# Nanobody design against a DUF1883 domain-containing protein

The target is a DUF1883 domain-containing protein from Enterobacter bugandensis.

Target sequence: MDNVVAEKLFLKENDGVRVNSNDRCAIFLLNDFELNSFISALKRGMLTPVYQSTPVEVFSPSSEIWNVVICFQGAARKIRFNMERIESLD

Starting nanobody, numbered sequentially along the chain: QVQLVESGGGLVQAGGSLRLSCAASRSTFTILTMGWYRQAPGKQRELVADITSGGSTNYADSVKGRFTIARDNAKNTAYLQMNSLKPEDTAVYYCNARLERGPPFLLWGQGTQVTVSS

Predicted starting complex, target first:
């Protein structure tokens, strides 16, 4: 899967991740139980992200280690992106 | 696991009935819509019916009055009651769901064969 990037990251409840890119993308926070099934479904065409123009943000529903999965549409010839952490002050 | 488990297909005589089921695995994802598409050999996949979490339904014209979609949110399960079946209803029926936790995504079942004999 060439248009998918995954990284483990601890996020407190209500912390988030922001992605900026030259390509449309979707960000998913997945625990370990969800990850393999998600990636498998994505590779087999059984799961289709709904891609959005950046910035795209997602916020953690609980304090834990997440698999941050970024799915790019793949329209850009070279995908460039950055990922920023968003900290909740609360 | 992030998946849809389909059941209920089979062979039935014209005028008969079948009930399809589609269960989404337990997860923290919010299930916005659930429904079915169908695809006959040599044809494009077409929407049959869908239902929102609030119970709003949508049906293809070809099935209105014969098919009923329902949803049990507690079980993450949708049901398609197919009555007065016709040979032209013969197709592979694919469960579909729109989910979100952050950006939305679509899940598809593996498909279940429905065959209506004359």
């Amino acid at each position: 899967m060439d248009n998918v990037v995954a990284e483990k990251l601890f996020l407190k409840e209500n912390d988030g991740v922001r992605v900026n890119s030259n390509d449309r993308c979707a960000i998913f926070l997945l625990n370990d139980f969800e990850l393999n099934s998600f990636i498998s479904a994505l590779k087999r065409g059984m799961l289709t992200p709904v891609y959005q123009s950046t910035p795209v943000e997602v916020f953690s529903p609980s304090s834990e280690i997440w698999n941050v999965v970024i799915c790019f549409q793949g329209a850009a010839r070279k995908i460039r992106f950055n990922m920023e952490r968003i900290e909740s002050l609360d | 696991q992030v998946q849809l488990v389909e059941s209920g297909g089979g062979l039935v005589q014209a005028g008969g009935s079948l009930r399809l089921s589609c269960a989404a695995s337990r997860s923290t994802f919010t299930i916005l819509t659930m429904g079915w598409y169908r695809q006959a050999p040599g044809k494009q996949r077409e929407l049959v019916a869908d239902i929102t979490s609030g119970g709003s339904t949508n049906y293809a014209d070809s099935v209105k009055g014969r098919f009923t979609i329902a949803r049990d949110n507690a079980k993450n399960t949708a049901y398609l009651q197919m009555n007065s079946l016709k040979p032209e209803d013969t197709a592979v029926y694919y469960c579909n769901a729109r989910l979100e936790r952050g950006p939305p995504f679509l899940l598809w079942g593996q498909g279940t064969q429905v065959t209506v004999s004359s």

All structures and effects on binding described here are computed predictions, not measurements.

## CDR3 near target Val50 and Val58

Trial 1 makes the edit R98L, and its predicted effect on binding, judged against the parent sequence (the best design so far), is a reduction. Arg98 in the binder's CDR3 only grazes target Val50, and leucine does the same. The contacts do not explain the drop, and Arg98 stays.

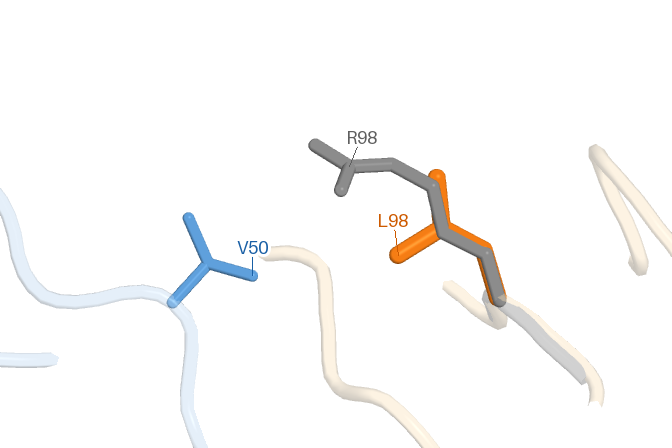
R98L beside target Val50, with the old side chain in gray, the new one in orange and target residues in blue. These views use one predicted model apiece and draw its polar contacts as dashes; the text counts only contacts that most of the models share.

Trial 2 combines G102D, P103Q and P104L, which are predicted to leave binding about unchanged. Where Gly102 only brushes target Val58, aspartate packs against it and hydrogen-bonds to the backbone of target Leu29. Gln103 keeps the proline's packing on target Ala26 and Ile27 and adds Phe28 and Val58. Leu104 preserves the packing and backbone hydrogen bond with target Val50, while the binder's Trp108 loses its packing on target Met46. Gains and losses may cancel, and none of the edits is kept.

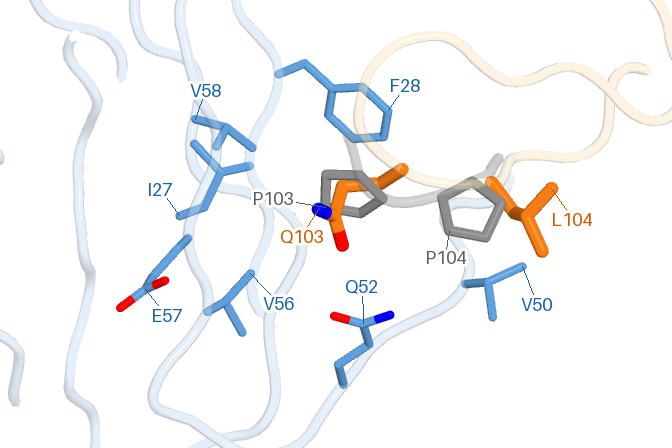
P103Q and P104L among target Ile27, Phe28, Val50 and Val58.

## CDR1 and CDR3 around target Glu34

In trial 3, the modelled effect of T28Y on binding is strongly detrimental. The binder's Thr28, in CDR1, makes only glancing contact with Glu34 on a target helix, and with tyrosine there is no reliable placement of the nanobody. The large ring may be hard to accommodate here. The edit is dropped.

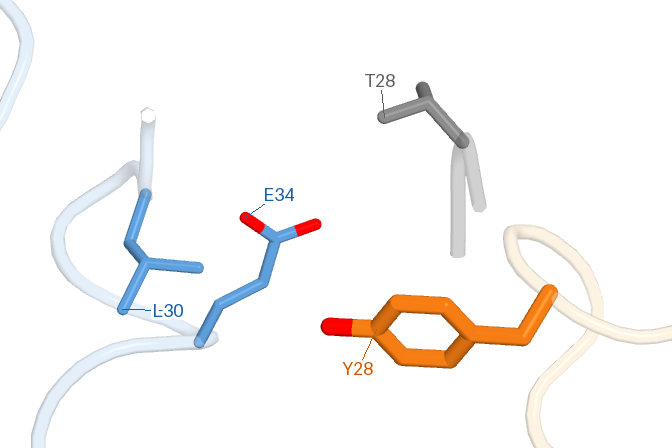
T28Y laid onto the parent's pose, near target Leu30 and Glu34.

Trial 4 tests R101S, which is predicted to reduce binding sharply relative to the parent sequence. Arg101 in CDR3 forms a salt bridge with target Glu34, hydrogen-bonds to the backbone of target Leu29 and lies against target Trp66. Serine has neither the charge nor the reach to do all this, which probably explains why the variant finds no convincing pose. Arg101 stays.

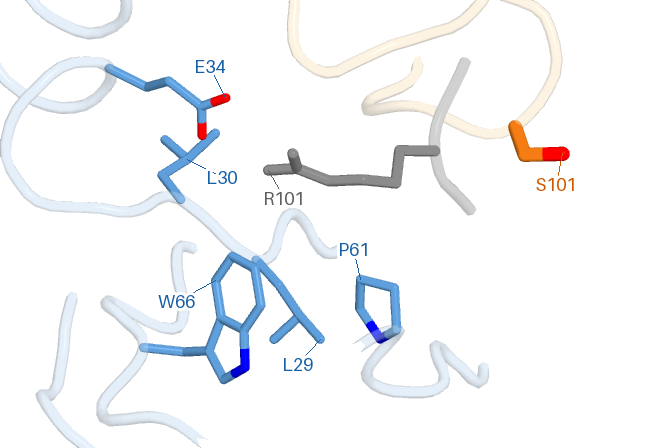
R101S laid onto the parent's pose, with target Leu29, Glu34 and Trp66.

Trial 5 introduces L99F. Taken alone, this variant may well bind far less tightly than the parent sequence, according to the prediction. Leu99 in CDR3 has no persistent contact with the target, yet the phenylalanine variant cannot be docked with confidence. No lost contact accounts for this, though an indirect effect on loop shape is possible. The edit is not kept.

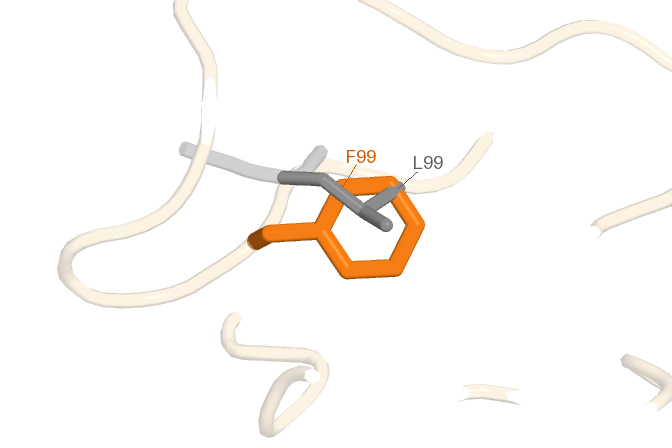
L99F, with no target residue close enough to be drawn.

Given R101T in trial 6, binding is expected to be greatly diminished. Threonine is short and neutral, like serine, and again no dependable complex emerges. Its extra methyl group is apparently no substitute for the arginine's links to target Glu34, Leu29 and Trp66. The parent sequence stands.

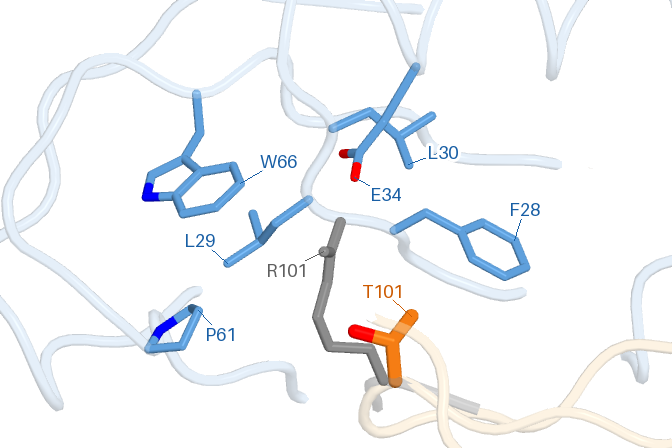
R101T with target Leu29, Glu34 and Trp66.

## The hydrophobic patch and neighboring strands

Trial 7 combines T28H, G102R and F105W, and their predicted effect, judged against the parent sequence, is a large reduction in binding. In the parent, Thr28 and Gly102 lie loosely beside target Glu34 and Val58, respectively, while Phe105 rests on a hydrophobic patch formed by target Phe28, Phe38 and Leu47. The variant has no trustworthy pose. Every edit adds bulk, so crowding is plausible, but no single one can be blamed. All are discarded.

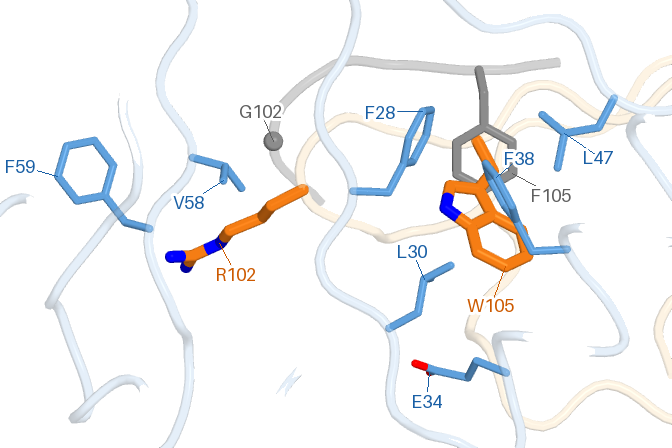
F105W and G102R with target Phe28, Phe38, Leu47 and Val58.

In trial 8, P104K, F105S and L106F together are predicted to make a much poorer binder than the parent sequence. This stretch of CDR3 runs alongside the target chain, with backbone hydrogen bonds from Pro104 to target Val50 and from Leu106 to target Thr48. The variant's placement is uncertain. Serine removes the ring that covers the hydrophobic patch, and losing proline may loosen the loop, but these effects cannot be separated. None of the edits is kept.

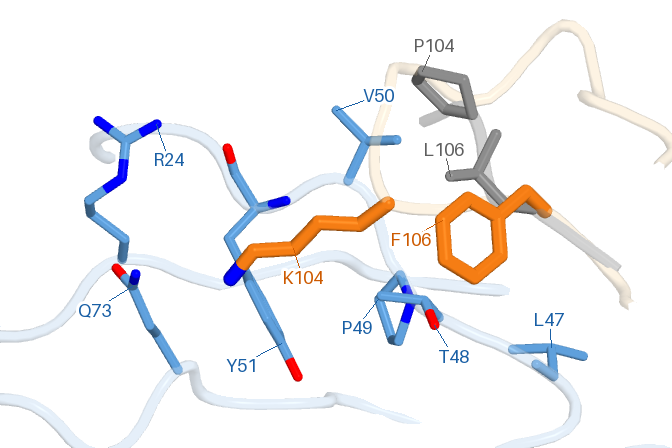
L106F and P104K laid onto the parent's pose, along target Leu47 to Tyr51.

Trial 9 changes position 105 alone, and the computed effect of F105V on binding is highly unfavorable. No well-defined complex is found. Valine is hydrophobic but probably too short to span target Phe28, Phe38 and Leu47 as the aromatic ring does. Greasiness alone seems insufficient at this patch, and Phe105 stays.

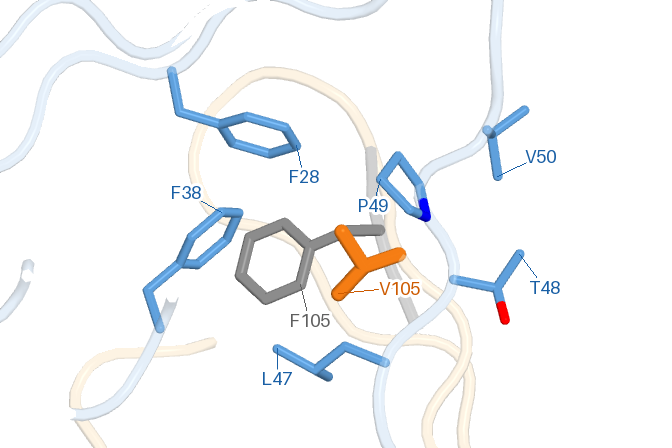
F105V facing target Phe28, Phe38 and Leu47.

Trial 10 combines S56R, L99F and P103N, which are predicted to improve binding relative to the parent sequence. Positions 56, in CDR2, and 99 make no lasting target contact before or after. Asn103 keeps the packing on target Ala26 and Ile27 and adds hydrogen bonds to the Ile27 backbone, including one between the main chains. Unlike proline, asparagine has a backbone NH and a side-chain amide to offer a strand. The binder's Arg101 also gains packing on target Leu29, while Trp108 loses its packing on target Met46.

Asn103 is a plausible source of the gain, but the trial does not isolate it. L99F, so unfavorable alone, is tolerated in this company. All three edits are carried forward.

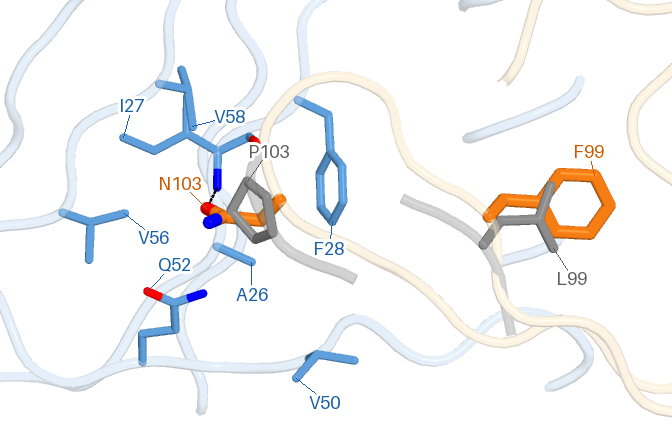
P103N and L99F, with target Ala26, Ile27 and Phe28 among the residues drawn.

Trial 11 applies R98L to the new parent sequence, and the prediction is that this variant may well bind more tightly. Leucine, like arginine, only skims target Val50, but the binder's framework residue Val2 now packs on target Phe38. The same edit is unfavorable in trial 1, so its value depends on the surrounding sequence, perhaps through a small shift in how the nanobody sits. Leu98 is carried forward.

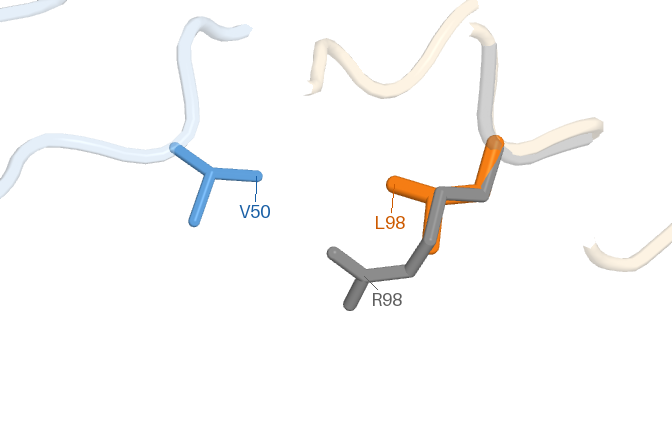
R98L beside target Val50.

Given L107F in trial 12, the model expects much weaker binding. Leu107 in CDR3 packs on target Met46 and Leu47, and phenylalanine reaches Ala41 as well. The binder's Asn103 also picks up target Phe28. However, its Val2 loses both the backbone hydrogen bond to target Ser37 and the packing on Phe38, and Arg101 loses its main-chain bond with target Leu29. The larger ring may wedge the binder away from these anchors. Leu107 stays.

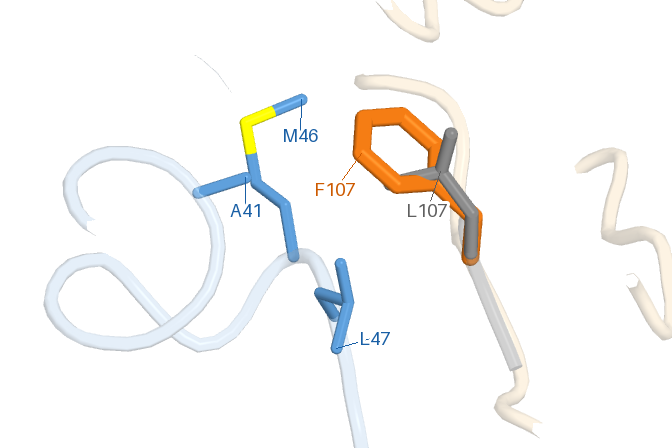
L107F against target Ala41, Met46 and Leu47.

## The tip of CDR3

Trial 13 makes the edit R101G, and its predicted effect on binding, judged against the parent sequence, is a steep reduction. The salt bridge to target Glu34, the hydrogen bonds to Leu29 and the packing on Leu29 and Trp66 all disappear, leaving glycine in faint contact with target Ile27 and Phe28. The binder's Val2 also leaves target Phe38. Added packing by binder Asn103 and Gln110 evidently does not compensate, and the edit is dropped.

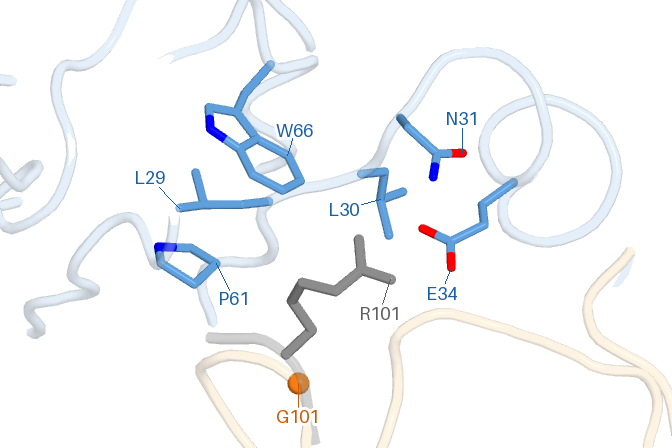
R101G with target Leu29, Glu34 and Trp66.

In trial 14, R101V is predicted to leave the nanobody a far poorer binder than the parent sequence. Valine only brushes the target strand from Ile27 to Leu30 and reproduces none of the arginine's polar bonds, although binder Asn103 gains packing on target Ile27 and Phe28. Short polar, short hydrophobic and absent side chains all fare badly here, which suggests a need for length and positive charge. Arg101 stays.

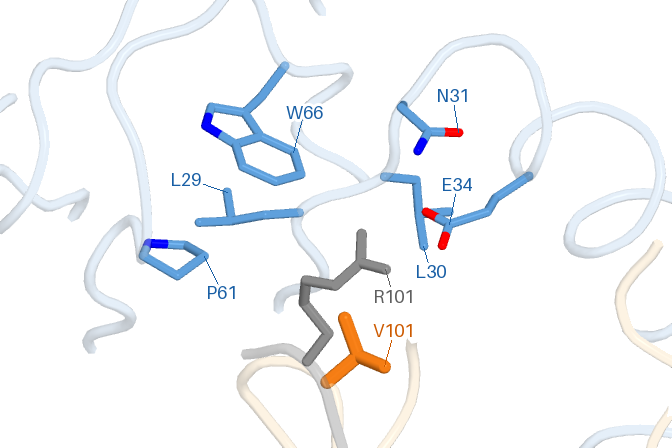
R101V with target Leu29, Leu30, Glu34 and Trp66.

In trial 15, the modelled effect of N103W on binding is favorable. Asn103 packs on target Ala26 and hydrogen-bonds to the Ile27 backbone. Tryptophan gives up those bonds but spreads across target Ala26, Ile27, Phe28, Gln52 and Val56, and hydrogen-bonds to the backbone of Val50. A broad ring with its own NH donor seems to suit this largely nonpolar surface edged by backbone groups.

Elsewhere, binder Gln110 gains packing on target Met46. Binder Val2 and Phe29 lose their packing on target Phe38 and Leu30, respectively, and Arg101 loses its main-chain bond with target Leu29. Trp103 is carried forward.

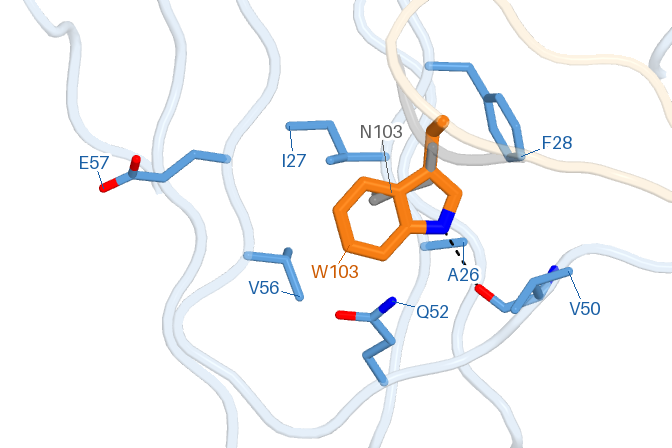
N103W with target Ala26, Ile27, Phe28, Val50, Gln52 and Val56.

Trial 16 combines L98F, R101N and W103D, which are predicted to reduce binding greatly relative to the parent sequence. Phe98, like leucine, hardly meets target Val50. Asn101 keeps a hydrogen bond to the backbone of target Leu29 but loses the Glu34 salt bridge. Asp103 bonds to the target's Ile27 backbone and packs on Ala26 and Phe28, but no longer reaches Val50, Gln52 or Val56. Lost charge pairing and reduced coverage could both contribute. None of the edits is kept.

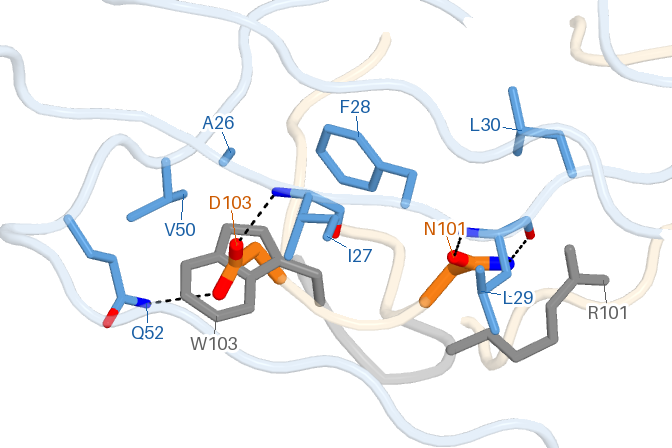
W103D and R101N with target Ala26, Ile27, Phe28 and Leu29.

Trial 17 introduces P104L. Taken alone, this variant is expected to bind far less tightly than the parent sequence. Pro104 packs on target Val50 and shares a backbone hydrogen bond with it, whereas the leucine variant has no credible pose. Leucine makes both contacts in trial 2, so it is not ruled out in every setting. Proline's rigidity may matter more next to Trp103, and Pro104 stays.

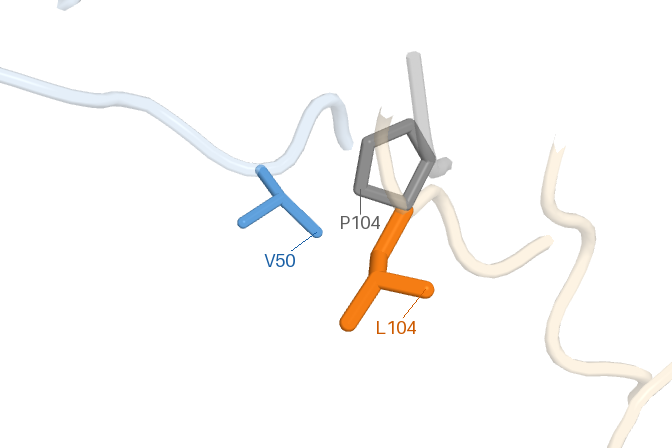
P104L laid onto the parent's pose, beside target Val50.

## The resulting design

The best design comes from trial 15 and differs from the start by S56R, R98L, L99F and P103W. It is predicted to bind far better than the starting nanobody, with a confidently modelled interface.

Its sequence: QVQLVESGGGLVQAGGSLRLSCAASRSTFTILTMGWYRQAPGKQRELVADITSGGRTNYADSVKGRFTIARDNAKNTAYLQMNSLKPEDTAVYYCNALFERGWPFLLWGQGTQVTVSS

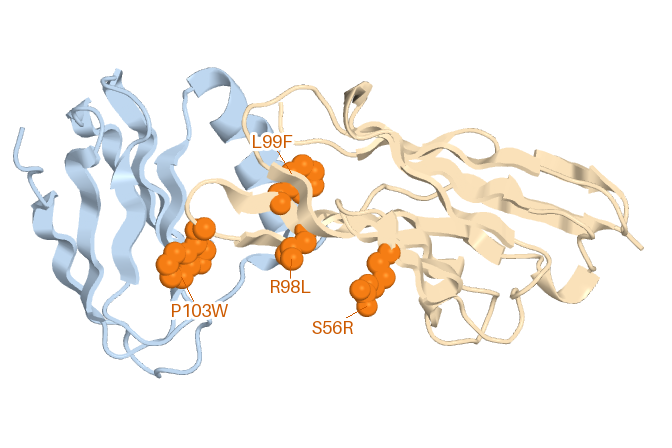
The whole final complex, with the target in pale blue, the binder in pale orange and side chains that differ from the start as orange spheres.

## What this target wants from a binder

The predictions favor an interface carried mainly by CDR3. Position 101 needs arginine, whose length and charge let it bridge to target Glu34 and bond to the Leu29 backbone. Position 103 does best with tryptophan, covering target Ala26 to Phe28, Gln52 and Val56. Position 105 favors phenylalanine on the patch of target Phe28, Phe38 and Leu47, with leucine at 107 alongside.

The favored pose also pairs the backbones of binder Pro104, Leu106 and Trp108 with target Val50, Thr48 and Met46, and proline is the safer choice at 104. At the rim, binder Gln1, Val2 and Phe29 meet the target helix at Phe33, Ser37 and Glu34, respectively.

The predictions argue against short neutral residues at 101, a smaller side chain at 105, phenylalanine at 107 and tyrosine at binder position 28. Added contacts do not ensure better predicted binding, especially when existing anchors are lost. Positions 98 and 99 make little or no target contact yet can change the outcome, so edits there are best judged afresh in each parent sequence.